Student: The target is a bacterial glutamine-scyllo-inositol transaminase, possibly just one domain: MATIQKFEDLICWQKARELANFIFDLTDKPSFKDRGLKNQIRRAAVSPMSNIAEGFDRATRGEFVDALFIAKGEVGEVRSQLYLAYDRKYIDISTFRDGLNL

The starting minibinder has 78 residues: MSDDEEIERMMREIASSEPLVADFLDPNSPLGLALDHYGEVKIEAARRARDGDPGAPAFYRRALEALRRAFREAQRRQ

Where do they meet?

Tutor: On a mostly helical target surface, where Ile11, Cys12, Phe64, Val65, Leu68 and Phe69 form a hydrophobic patch, and Lys15 and Lys72 offer positive charge. Every structure and outcome here is computed by prediction, not measured. Each step alters the incumbent, the best binder so far.

Student: Binder Glu5, in helix 1, makes no lasting target contact. Tell me whether E5T leaves predicted binding better or worse.

Tutor: Neither; it looks about equal. Thr5 finds no steady partner either, which probably explains the indifference. The starting design stays.

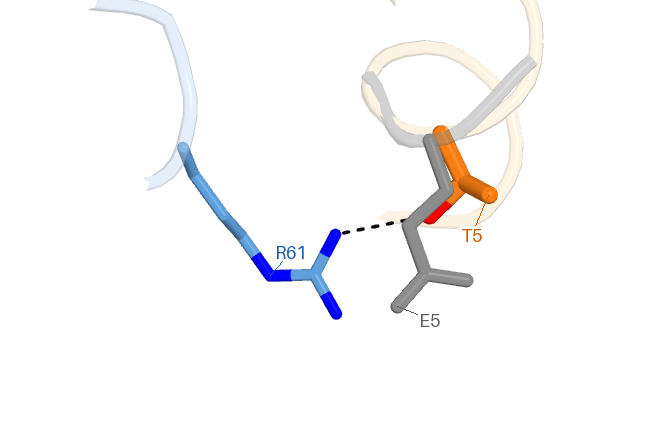
E5T near target Arg61, with the old side chain gray, the new one orange and target residues blue. Dashes in these pictures mark polar contacts in a single prediction; the text goes by what most predictions agree on, which may be fewer bonds.

Student: Binder Phe24, in helix 2, lies against target Leu68, Phe69 and Lys72. Does F24W compromise binding?

Tutor: No, it is predicted to match the incumbent, which stays. Trp24 loses target Phe69 but keeps Leu68 and Lys72, including a backbone hydrogen bond to the lysine. Binder Tyr38 picks up that phenylalanine, perhaps compensating.

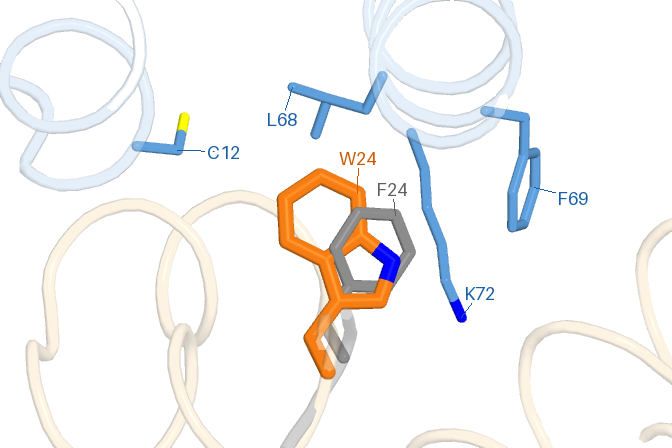
F24W with target Cys12, Leu68, Phe69 and Lys72.

Student: Binder Ser16, in helix 1, touches target Ile4, while Gly39, in binder helix 3, has no steady contact. What is the expected effect of S16T+G39M?

Tutor: It is expected to enhance binding, so both swaps carry forward. Thr16 keeps target Ile4, and binder Met39 and Met11 both reach target Phe69. Covering that aromatic ring with flexible, nonpolar side chains may help, though this step cannot apportion credit between the swaps.

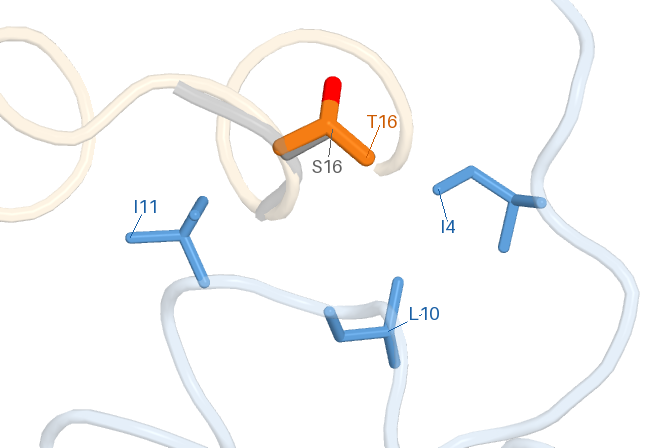
S16T with target Ile4, Leu10 and Ile11.

Student: Binder Thr16 now rests on target Ile4. Is T16A predicted to strengthen or weaken binding?

Tutor: Neither; predicted binding stays about the same. Alanine still reaches Ile4, suggesting that threonine's hydroxyl and branch are dispensable. The incumbent keeps Thr16.

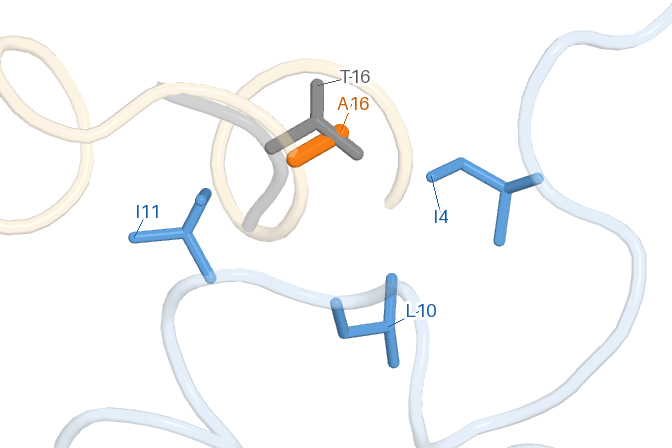
T16A with target Ile4, Leu10 and Ile11.

Student: Binder Arg12, in helix 1, leans on target Phe64. Does R12L leave binding unchanged?

Tutor: Yes, essentially unchanged in the prediction. Leucine meets the same ring, so arginine probably contributes through its hydrocarbon stretch more than its charge. Arg12 stays.

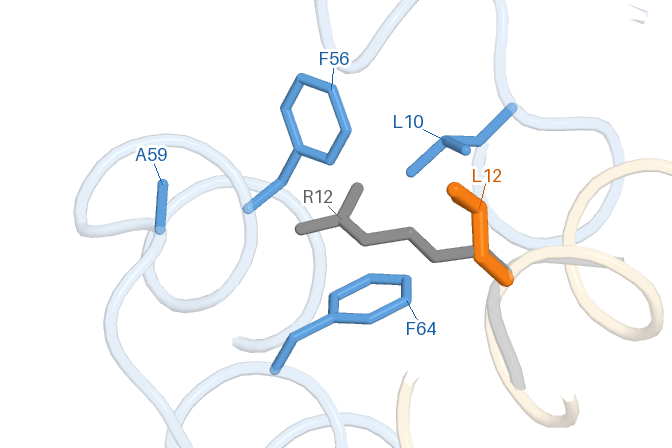
R12L with target Leu10, Phe56, Ala59 and Phe64.

Student: Binder Ala15, in helix 1, nestles against target Cys12 and Phe64, with backbone-to-backbone hydrogen bonds to Ile11 and Cys12. Tell me whether A15L leaves binding better or worse.

Tutor: Far worse, by prediction, so Ala15 stays. The variant cannot be placed reliably, leaving no contacts to explain why. Leucine's shape may fit poorly where the backbones approach so closely.

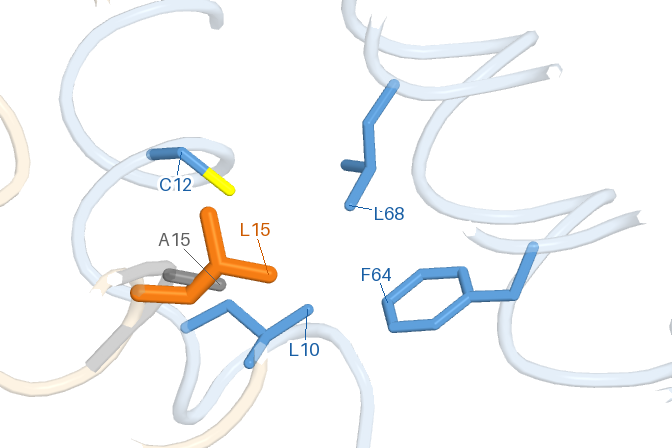
A15L with target Leu10, Cys12, Phe64 and Leu68.

Student: Binder Leu35, in helix 3, touches target Phe69. Does L35I compromise binding?

Tutor: No, modelled binding matches the incumbent's. Ile35 meets target Phe69 and Lys72, so a similar hydrophobic side chain seems to serve equally well. Leu35 remains.

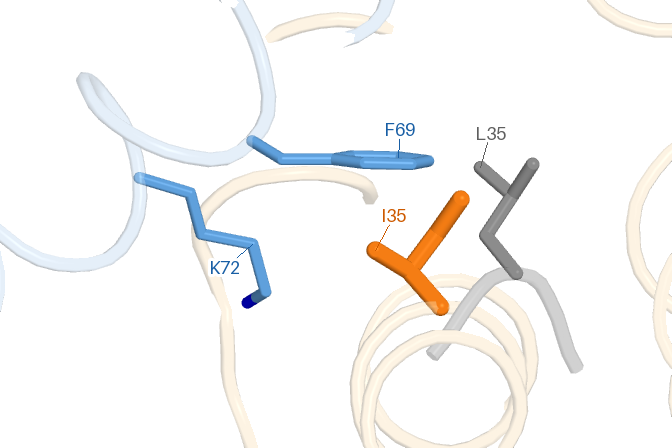
L35I with target Phe69 and Lys72.

Student: Binder Leu25, in helix 2, sits against target Lys72 and Val75. What is the expected effect of L25F?

Tutor: It is expected to enhance binding greatly, and becomes the incumbent. Phe25 keeps both partners and adds target Ala71. Elsewhere, binder Val21 reaches target Lys15, binder Pro27 meets target Arg79, and the backbone of binder Gly32 hydrogen-bonds to target Lys72. The broad ring likely fills space that leucine leaves open, seating its neighbours more closely.

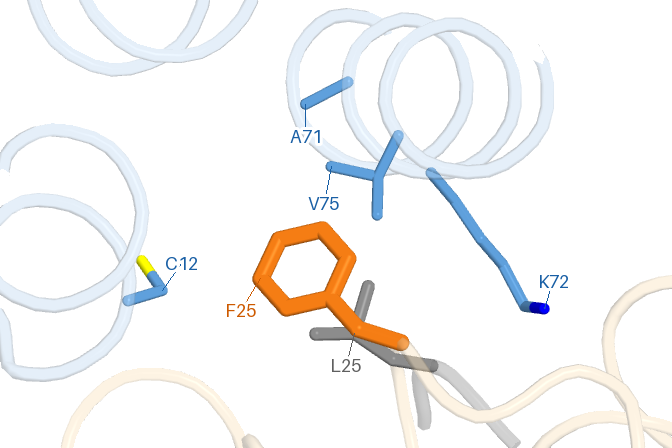
L25F with target Cys12, Ala71, Lys72 and Val75.

Student: Binder Met11, in helix 1, spans target Val65, Leu68 and Phe69. Is M11W predicted to strengthen or weaken binding?

Tutor: It is predicted to weaken it sharply, and is dropped. Trp11 loses target Phe69, while binder Ile7 and Glu8 leave target Val65, and binder Arg12 leaves target Phe64. The bulky, rigid ring probably pries helix 1 away.

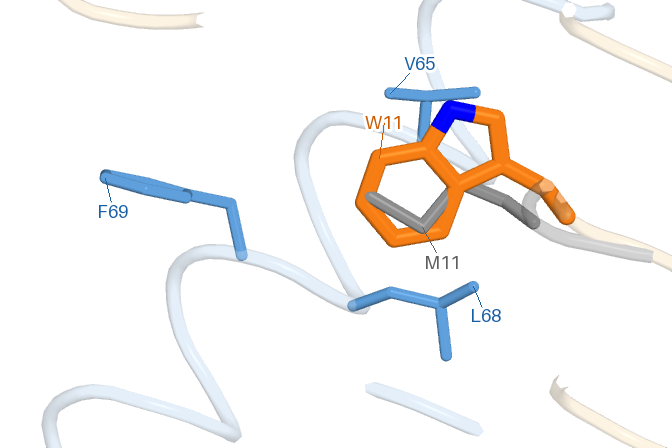
M11W with target Val65, Leu68 and Phe69.

Student: So binder Met11 still covers those hydrophobic residues. Does M11E leave binding unchanged?

Tutor: No, predicted binding falls steeply, and Met11 stays. No dependable bound arrangement emerges, but burying a negative charge among nonpolar side chains is likely to be costly.

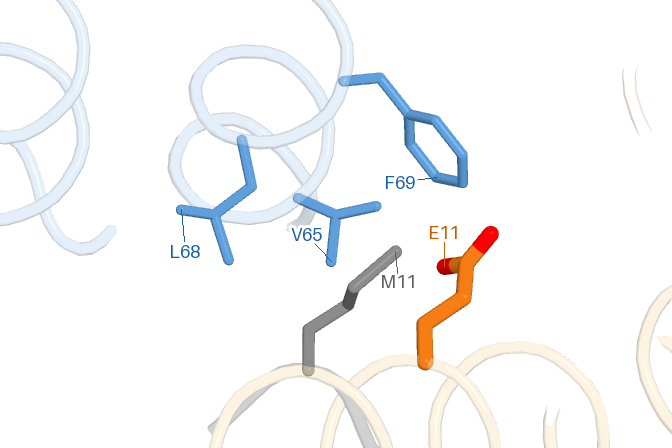
M11E laid onto the earlier design's pose, with target Val65, Leu68 and Phe69.

Student: Pro27, in a binder loop, touches target Arg79, and Asp36, in binder helix 3, forms a salt bridge with target Lys72. Tell me whether P27E+D36E leaves binding better or worse.

Tutor: Much worse in the prediction, so neither is kept. Glu27 forms a salt bridge with target Arg79, and Glu36 with target Lys72. However, binder Gly32 and Leu35 lose that lysine, and binder Val21 loses target Lys15. Removing proline's rigidity or lengthening the acid may disturb the fit; either swap could be responsible.

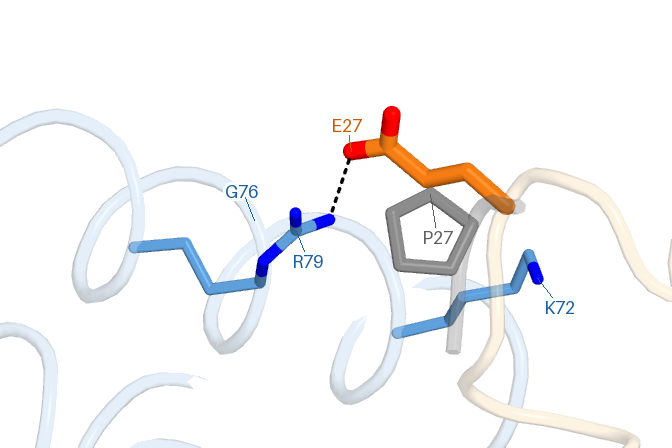
P27E with target Lys72, Gly76 and Arg79.

Student: Binder Ala15 still has its backbone bonds and its contacts with target Cys12 and Phe64. Does A15I compromise binding?

Tutor: No, it is predicted to match the incumbent, which keeps Ala15. Ile15 preserves those interactions and adds target Leu10 and Leu68, perhaps offset by contacts lost at binder Ile7, Arg12 and Phe25. Since leucine is the same size, shape seems to decide what fits here.

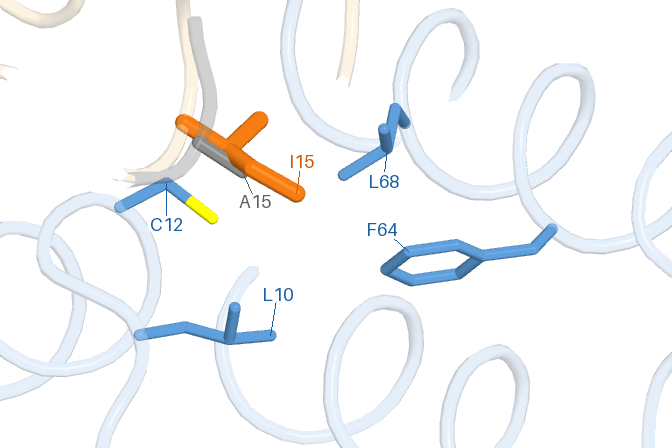
A15I with target Leu10, Cys12, Phe64 and Leu68.

Student: Binder Thr16 still touches target Ile4. What is the expected effect of T16E?

Tutor: It is expected to diminish binding, so Thr16 stays. Glu16 also touches target Ile4, so contacts alone don't explain the loss. A charge may suit this nonpolar spot less than threonine or alanine does.

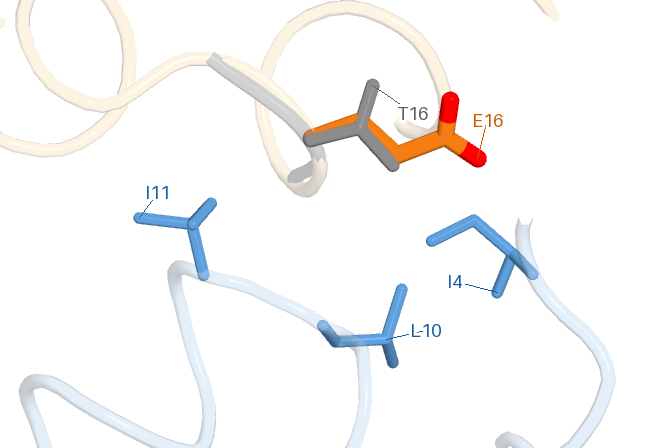
T16E with target Ile4, Leu10 and Ile11.

Student: Binder Met11 covers target Val65, Leu68 and Phe69, and binder Ala15 bonds to the backbone of target Ile11 and Cys12. Is M11A+A15L predicted to strengthen or weaken binding?

Tutor: It is predicted to weaken it greatly, and both swaps are discarded. Ala11 only grazes target Val65 and Leu68. Leu15 touches target Cys12, Phe64 and Leu68 but lacks the backbone bonds. Both losses may matter, and shrinking the neighbour apparently doesn't rescue leucine.

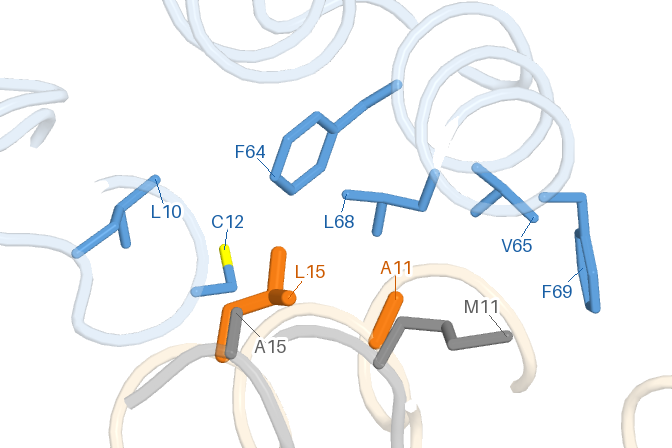
M11A+A15L with target Leu10, Cys12, Phe64, Val65, Leu68 and Phe69.

Student: Binder Val21, in helix 2, contacts target Ile11, Cys12 and Lys15. Does V21A leave binding unchanged?

Tutor: No, predicted binding goes up, making this the incumbent. Ala21 gives up target Lys15 but keeps Ile11 and Cys12, and binder Phe25 now reaches that cysteine too. The smaller side chain may let helix 2 settle closer, and alanine also favors helices more than valine does.

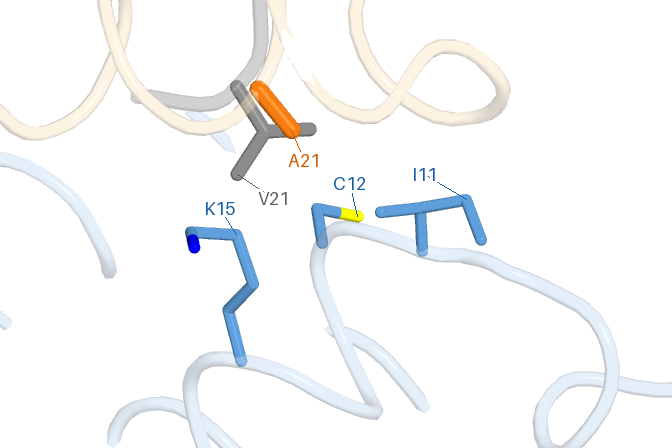
V21A with target Ile11, Cys12 and Lys15.

Student: Binder Leu35 now lies against target Phe69 and Lys72. Tell me whether L35R leaves binding better or worse.

Tutor: Far worse, as computed, so Leu35 stays. The variant's placement is too uncertain to show contacts. Arginine plausibly spoils hydrophobic packing and brings positive charge beside target Lys72.

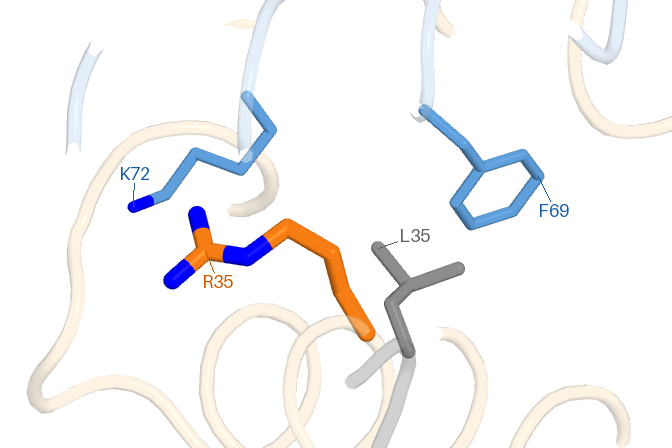
L35R with target Phe69 and Lys72.

Student: Which design is best overall?

Tutor: The one carrying S16T+V21A+L25F+G39M, predicted to bind far better than the start, with a confidently modelled interface: MSDDEEIERMMREIATSEPLAADFFDPNSPLGLALDHYMEVKIEAARRARDGDPGAPAFYRRALEALRRAFREAQRRQ

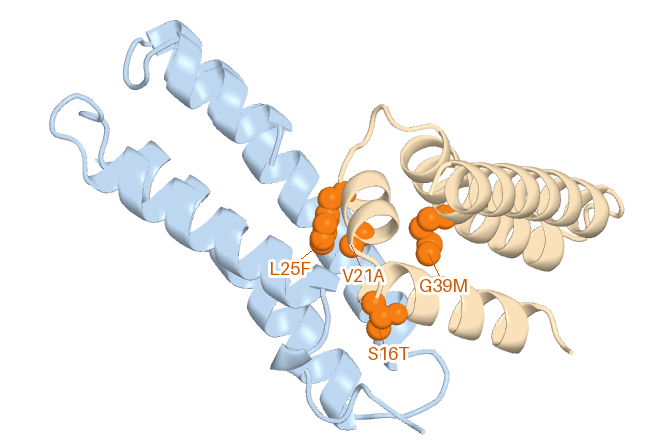
The final complex, with the target pale blue, the binder pale orange and side chains that differ from the start as orange spheres.

Student: What does this target want from a binder?

Tutor: The predictions favor closely fitted hydrophobic packing. In binder helix 1, that means flexible Met11 across target Val65, Leu68 and Phe69, a residue at 15 that preserves the backbone bonds, such as alanine or isoleucine, and a small, uncharged one at 16. In helix 2, they favor small Ala21, an aromatic ring at 24, and Phe25 against target Cys12, Ala71, Lys72 and Val75. In helix 3, leucine or isoleucine at 35 covers target Phe69, as does binder Met39, whose own contribution is untested. Binder Asp36 and the backbones of Phe24 and Gly32 hold target Lys72.

They disfavor tryptophan or glutamate at binder position 11, leucine at 15, glutamate at 16 and arginine at 35. They also disfavor glutamates at 27 and 36 together, where an added salt bridge comes with lost contacts nearby.